Client: The target is the N-acetylgalactosamine-specific IIA component of a Bacillota PTS system, or one domain of it: MTGIIISGHGHFAAGINSVIELVVGKQDKIGVVNFLESDSTDLLYKKLTSQVKELDCDSYLIFTDLPGGSPFKESVKLSLEIENCEVITGTNVPMILEIIFKLEDLSLTDLKNQALKIGKKQILAFEVKENTNKAENKIKDGI

The starting design is a 65-residue minibinder: SESHLTDREQDQRNTREFQEAMAQAKNPESDEPEGPGSAGAVFKAYVEKLLRDIEEEKEEKARSQ

Backbone model:
């Protein structure tokens, strides 16, 4: 069983979790660790270790907002001190939605790889490509 | 240059350094995960430096304590 920990600057972690709760309901296997302006990196690390203890899982997947930031650095430090802990940075909501119902069924490695794959695939932009057949059909039928 | 930086200032500097390294990548759109100049190669080099810095900090704290 894998626990999820989300950590990022300001209210990134709480914000991501709020979207998860709205879309799929409250999830007991998600720990939320904010890195606030008043927090030291020592306090951040303690918050992360406290979430590992509270979740009490066999493995952990940590999601952080920005590569290079303190949430990423402290999560990497934690992953070196405990077994079966992996870190993803550049987090988006689809990464967590993809795996949230698979936490008991998949290995930590498979969960990580699926989250990364879906997170990259769902970065999309709206592009306007005129479909002249649709526009012409509307004009013919209406006018 | 980081000897007197606050935790917040160090966080800001480290985040900017990664963004600058990624901006200098020659092949950021490469599908090859660790090919020269790829985004993956930039991240791998950054992580290797990060791991060395973490180990050095642990050793310095142990000696000064």
């Amino acid at each position: 069983m894998t626990g999820i920990i989300i950590s990022g600057h300001g209210h990134f972690a709480a914000g991501i979790n709020s979207v998860i709760e709205l879309v799929v309901g409250k999830q007991d296997k998600i720990g939320v660790v904010n890195f606030l302006e008043s927090d030291s990196t020592d306090l951040l690390y303690k918050k992360l270790t406290s979430q590992v203890k509270e979740l009490d899982c066999d493995s952990y997947l940590i999601f952080t907002d920005l590569p290079g930031g303190s949430p990423f650095k402290e999560s990497v430090k934690l992953s070196l001190e405990i077994e079966n802990c992996e870190v993803i940075t550049g987090t988006n909501v689809p990464m967590i939605l993809e795996i949230i119902f698979k936490l008991e069924d998949l290995s930590l490695t498979d969960l990580k790889n699926q989250a990364l794959k879906i997170g990259k695939k769902q970065i999309l932009a709206f592009e306007v490509k005129e479909n002249t057949n649709k526009a012409e059909n509307k004009i013919k039928d209406g006018i | 240059s980081e000897s007197h930086l606050t935790d917040r200032e160090q966080d800001q500097r480290n985040t900017r350094e990664f963004q600058e390294a990624m901006a200098q990548a020659k092949n950021p759109e490469s599908d090859e995960p660790e090919g020269p100049g790829s985004a993956g190669a930039v991240f791998k080099a950054y992580v290797e430096k990060l791991l060395r810095d973490i180990e050095e900090e642990k050793e310095e704290k142990a000696r000064s304590q």

How does it sit?

Consultant: All structures and outcomes here are a model's predictions, plausible but unverified by measurement. On the binder's first helix, D7 hydrogen-bonds to target T41 and D11 to target H9 and S70, while T15 and F18 rest against target loop residues L66 and P67, respectively.

On its second helix, F43, Y46, L50, L51 and I54 cover target G68, T89 and a helical face running from F72 to L80. Binder E57 and K58 form salt bridges with target K73 and E81, respectively.

Client: Tag the binder variant T15I as better, worse or a tie.

Consultant: Better, by prediction. Threonine at this first-helix position touches target L66; isoleucine keeps that contact and reaches target G69 too. A larger, wholly nonpolar side chain probably fits this loop more snugly. T15I becomes the running best.

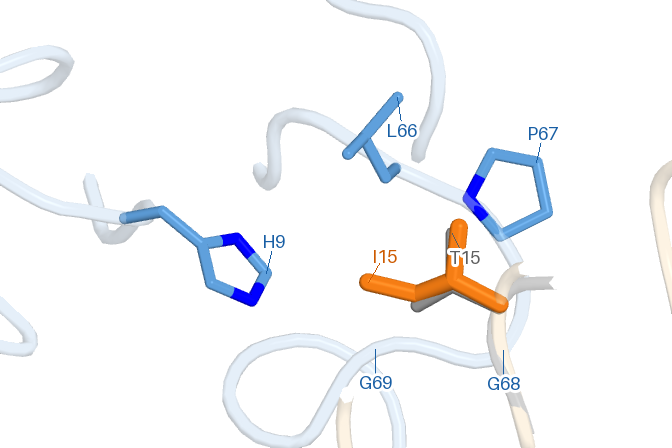
T15I beside target H9 and L66 to G69, with the old side chain gray, the new one orange and target residues blue. Dashes in these pictures mark polar contacts in a single prediction; some don't hold up in repeat predictions, and the text doesn't count them.

Client: Summarise what adding F43D means for binding.

Consultant: Greatly reduced binding is predicted. On the second helix, the binder's F43 ring lies against target F72 and T89. Aspartate makes no lasting contact, and binder Y46 also loses its hold on target G68 and F72. A charge is probably unwelcome beside this largely nonpolar patch. The swap is dropped.

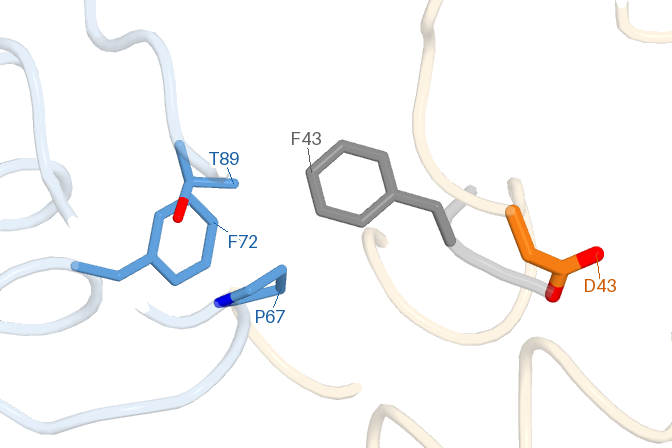
F43D with target P67, F72 and T89.

Client: Tell me what N14D/F43V does to affinity.

Consultant: It leaves predicted affinity about unchanged. Binder N14, on the first helix, only grazes target G68 and K73, whereas D14 forms a salt bridge with that lysine. Binder V43 gives up the ring's contacts with target F72 and T89, while binder Y46 gains a hydrogen bond to the target's G68 backbone.

The gains may offset the loss, or valine may simply be easier to accommodate than aspartate at 43. Neither swap is kept.

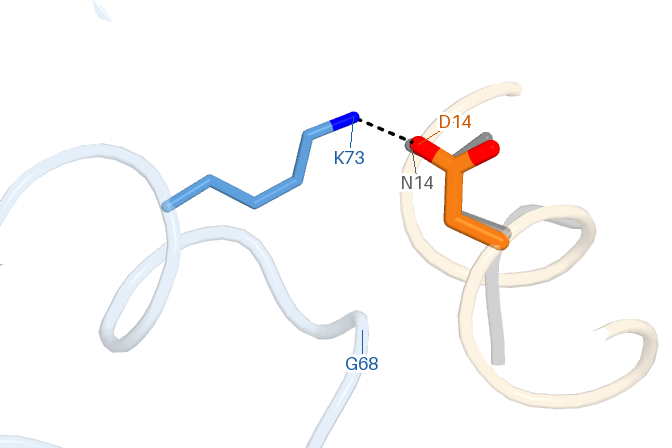
N14D with target G68 and K73, the old binder laid onto the new pose.

Client: Could Y46M/L50V strengthen binding?

Consultant: Yes, it is predicted to. Both swaps are on the second helix. Binder M46 keeps tyrosine's contacts with target G68 and F72 and adds P67. Binder V50 meets target F72 as well as K73 and V76, which leucine touches in the running best, and binder I54 now reaches target V76.

Flexible methionine and compact valine may let the helix settle closer, though neither can be credited alone. Both join T15I in the running best.

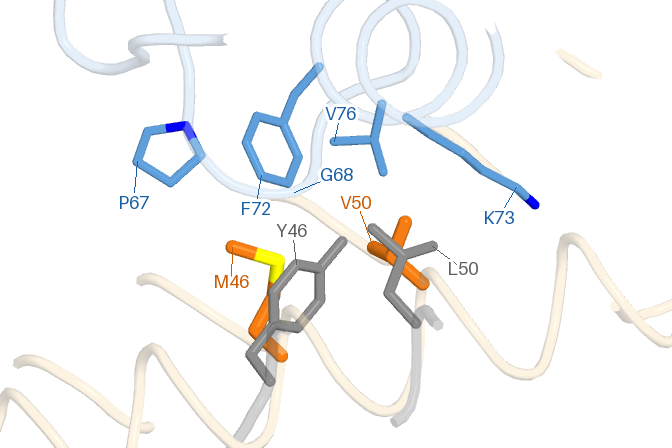
Y46M/L50V with target P67, G68, F72, K73 and V76.

Client: Is this binder improved by Q10R?

Consultant: It appears not; modelled binding hardly changes. Although position 10 is on the binder's first helix, neither glutamine nor arginine engages the target consistently, so the added charge has no steady partner there. Q10 stays.

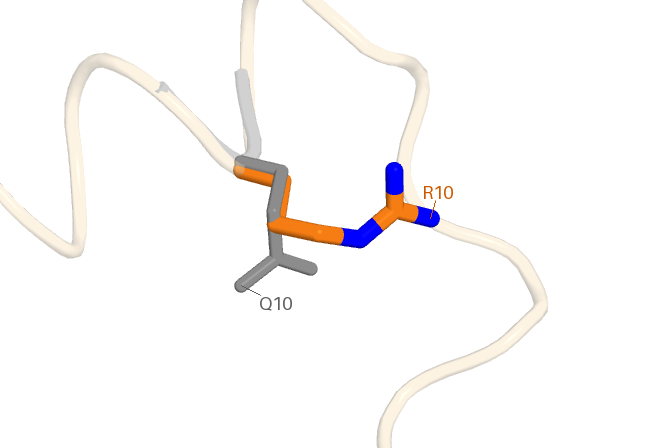
Q10R, with no target residue near enough to draw.

Client: True or false: D7E/L51G would boost affinity.

Consultant: False; predicted affinity falls sharply. In the running best, binder D7 hydrogen-bonds to both the side chain and backbone of target T41, while binder L51 only skims target V76 and L80. The variant cannot be placed reliably on the target, so its contacts are unknown.

Glutamate may be too long for those hydrogen bonds, and glycine may loosen the second helix. Either could be responsible, and both are dropped.

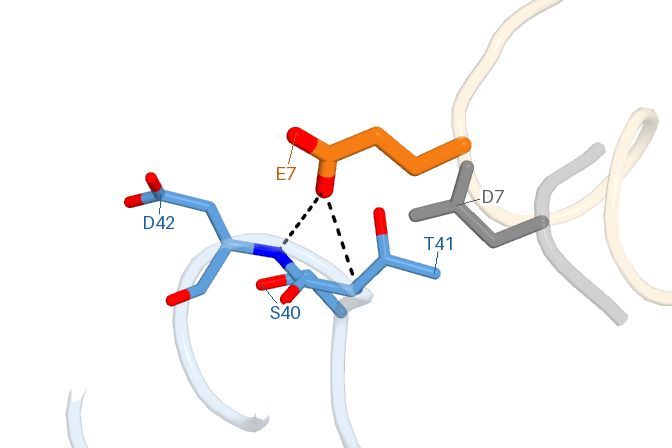
D7E with target S40, T41 and D42.

Client: How would you tag D11S: better, worse or a tie?

Consultant: Worse, in the prediction. Binder D11 hydrogen-bonds to target H9 and to both the side chain and backbone of target S70. Serine keeps the bonds to H9 and the backbone but loses the one to the S70 side chain, along with the close fit against H9. Its shorter reach or missing charge may be the cost. D11 stays.

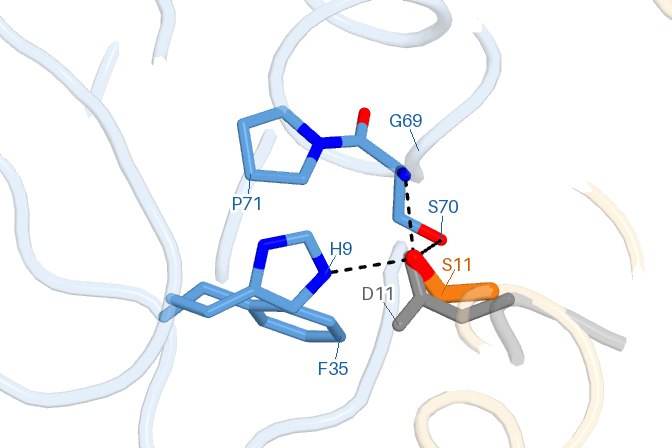
D11S with target H9, F35, G69, S70 and P71.

Client: Sum up the effect of E32D on binding.

Consultant: Enhanced binding is predicted. The swap shortens an acidic side chain in a binder loop, and neither version has a lasting contact with the target, so the contacts do not explain the gain. It is carried forward, making the running best T15I/E32D/Y46M/L50V.

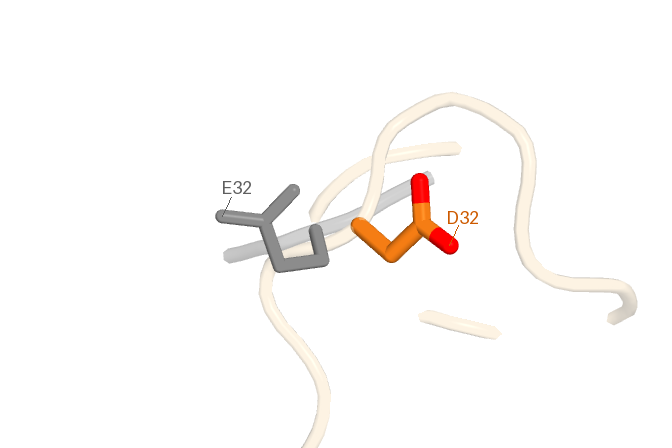
E32D, with no target residue within drawing range.

Client: What does N14D/V50L do to affinity?

Consultant: It leaves computed affinity about where it is. Binder D14 trades asparagine's faint touch on target G68 for a salt bridge with target K73, but binder E57 switches from that lysine to target K77. Leucine at binder position 50 meets the same target residues as valine: F72, K73 and V76.

This suggests that either side chain can serve at 50 and that the rearranged charge pairs add little, though opposing effects could cancel. Neither swap is kept.

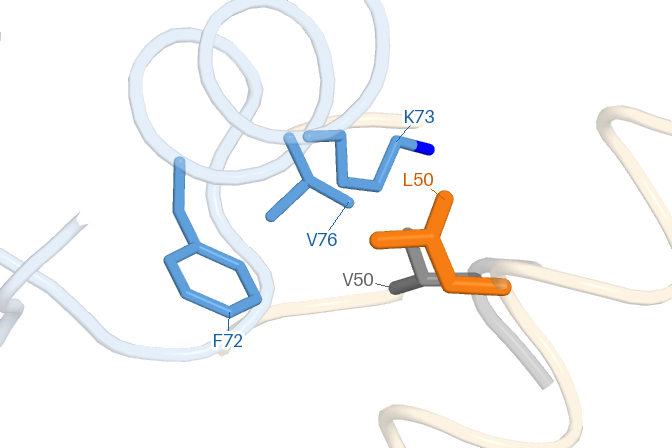
V50L with target F72, K73 and V76.

Client: Could D11E/M46F tighten the binder's grip?

Consultant: No, it is expected to weaken binding greatly. Binder E11 retains the hydrogen bonds to target H9 and S70 and also touches G69. Binder F46 keeps target P67 and G68 but loses F72. Elsewhere, binder D7 loses its bond to the target's T41 backbone, binder I15 leaves target L66, and binder D31 loses a salt bridge with target K120.

A longer acid and a rigid ring may together shift the binder out of position, though their effects cannot be separated. The running best stands.

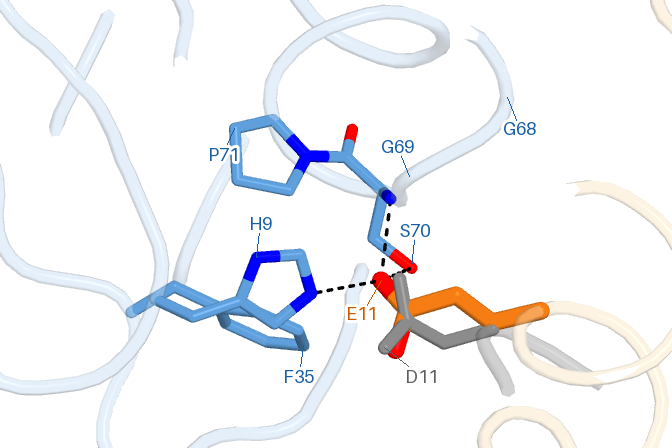
D11E with target H9, F35 and G68 to P71.

Client: Does F18M/M46I improve the binder?

Consultant: It appears not; predicted binding is far worse. Binder M18 still lies against target P67, as phenylalanine does. Binder I46, however, merely brushes target G68, where methionine spans P67, G68 and F72.

Isoleucine branches close to the backbone and may lack the shape to reach across this patch, although losing the ring at 18 could also matter. Both swaps are dropped.

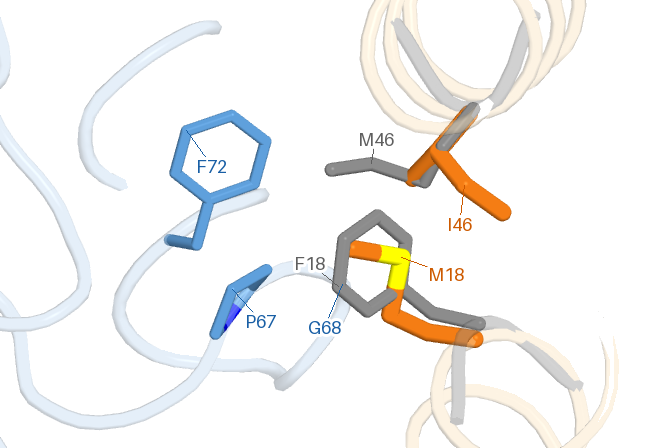
F18M/M46I with target P67, G68 and F72.

Client: True or false: F18E would raise affinity.

Consultant: False; modelled affinity goes down. Binder E18 still touches target P67, but a charged side chain is probably a poorer partner for proline than an aromatic face is. Salt bridges appear from binder R8 to target E37 and from binder D53 to target K73, while binder E57 moves from target K73 to K77. These apparently do not compensate, and F18 stays.

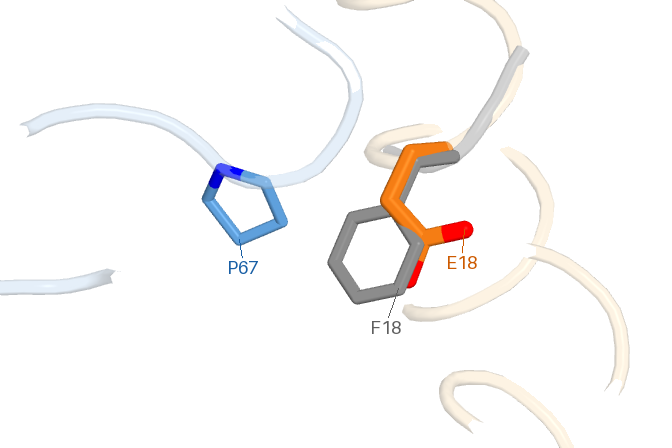
F18E with target P67.

Client: Better, worse or a tie for G35V?

Consultant: A predicted tie. Neither glycine nor valine at this binder loop position holds a contact with the target, and the loop seems to tolerate the extra bulk. The swap is not carried forward.

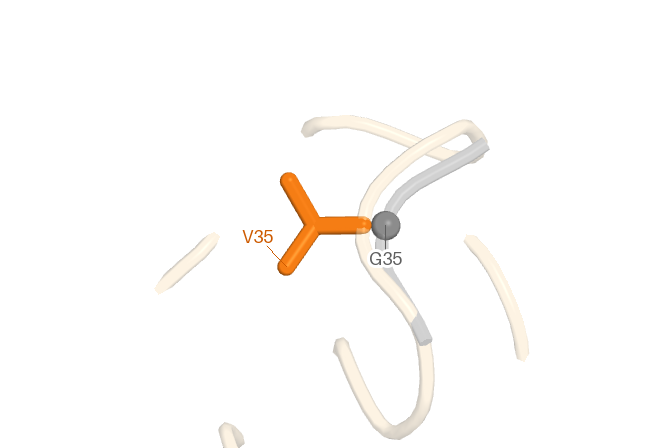
G35V, with no target residue close enough to show.

Client: Summarise the binding consequence of D11T.

Consultant: Reduced binding is expected. Binder T11 hydrogen-bonds to target S70 and touches G69 and K73, but lacks aspartate's bonds to target H9 and the S70 backbone. Binder D7 loses its bond to the target's T41 backbone, and binder V50 loses target V76, although binder R8 gains contacts with target F35, L36 and E37.

As with serine, a small hydroxyl side chain seems unable to replace the carboxylate. D11 is retained.

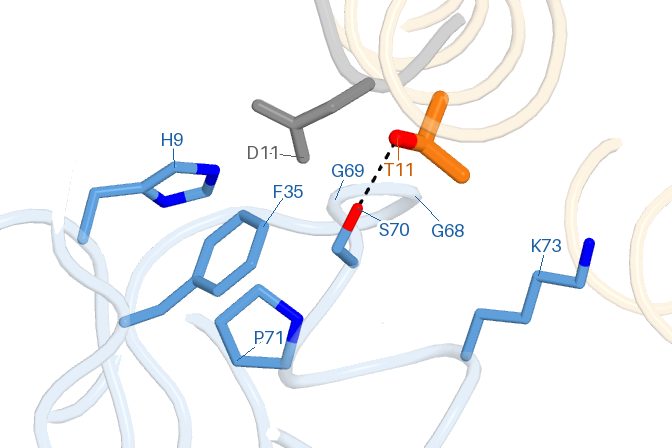
D11T with target H9, F35, G68 to P71 and K73.

Client: Tell me how E2D affects affinity.

Consultant: Predicted affinity stays about level. This position lies in a loop at the binder's N-terminus, where neither acid engages the target steadily, and the charge is conserved. The running best is unchanged.

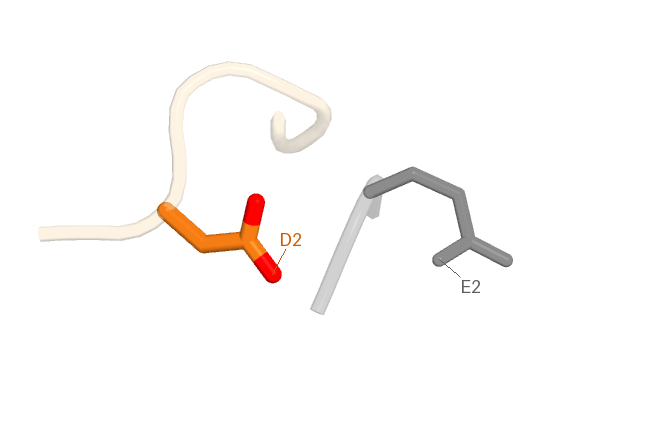
E2D, with the old binder laid onto the new pose and no target residue near enough to draw.

Client: Could R8N boost binding?

Consultant: No, binding is predicted to stay level. In the running best, R8 on the first helix has no stable target partner. Asparagine hydrogen-bonds to the target's E37 backbone, and binder D11 gains contact with target F35. The new bond may do little more than replace one to water. R8 stays.

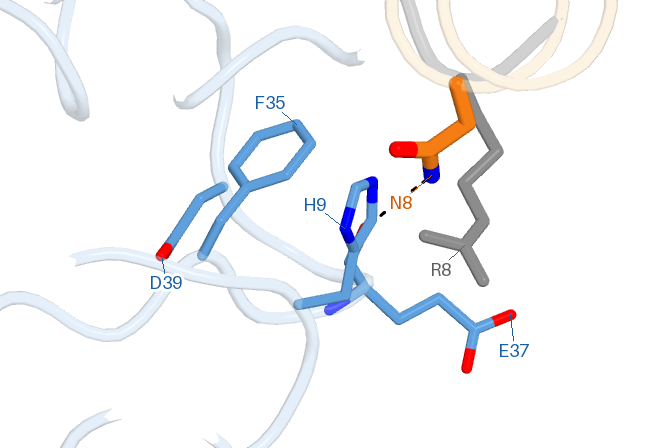
R8N with target H9, F35, E37 and D39.

Client: Is the binder improved by M46L?

Consultant: It appears not; computed binding is much the same. Binder L46 covers target P67, G68 and F72 just as methionine does. The contrast with isoleucine's contacts suggests that shape matters here as well as nonpolar character, though that swap comes paired with another. M46 is kept.

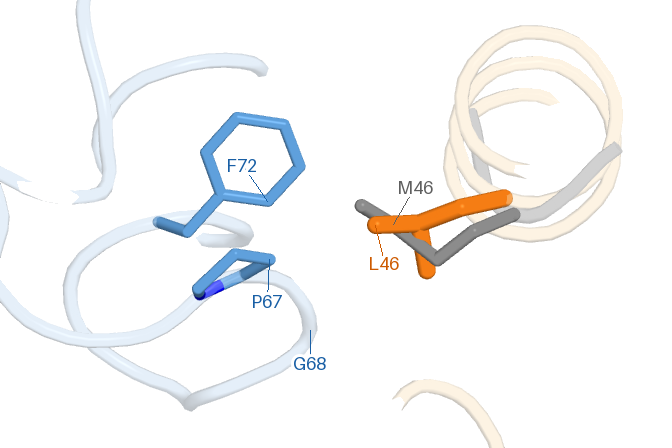
M46L with target P67, G68 and F72.

Client: Which design comes out best overall?

Consultant: T15I/E32D/Y46M/L50V, which has a confidently modelled interface and is predicted to bind far better than the start: SESHLTDREQDQRNIREFQEAMAQAKNPESDDPEGPGSAGAVFKAMVEKVLRDIEEEKEEKARSQ

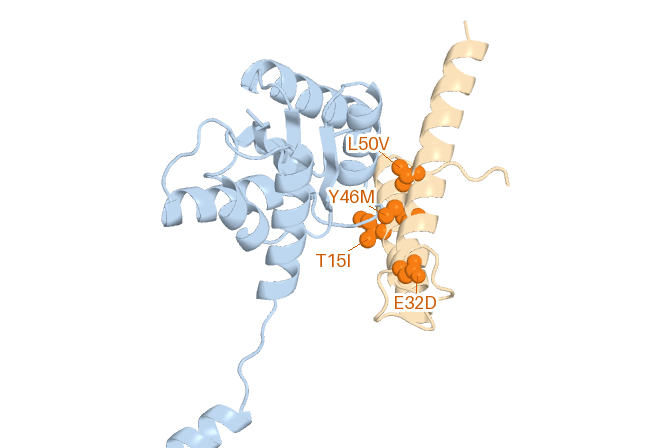
The whole final complex, with the target pale blue, the binder pale orange and side chains that differ from the start as orange spheres.

Client: What does this target want from a binder?

Consultant: The predictions favor short acidic anchors beside a well-fitted nonpolar surface. On the binder's first helix, that means aspartate at 11 for target H9 and S70, and probably at 7 for target T41. Isoleucine at 15 and phenylalanine at 18 suit the target loop from L66 to G69.

On the second helix, they favor nonpolar side chains around target F72 and V76: phenylalanine at 43, methionine or leucine at 46, and valine or perhaps leucine at 50. Binder I54 extends that surface to target K77 and L80, while binder E57 and D31 pair with target K73 and K120, respectively. Aspartate is also favored at binder position 32, for no evident reason.

They argue against acids at binder positions 18 and 43, and against serine or threonine at 11. Longer acids at 7 or 11, phenylalanine or isoleucine at 46, methionine at 18 and glycine at 51 are suspect, but only from paired swaps. An extra salt bridge or hydrogen bond is no assurance of stronger predicted binding.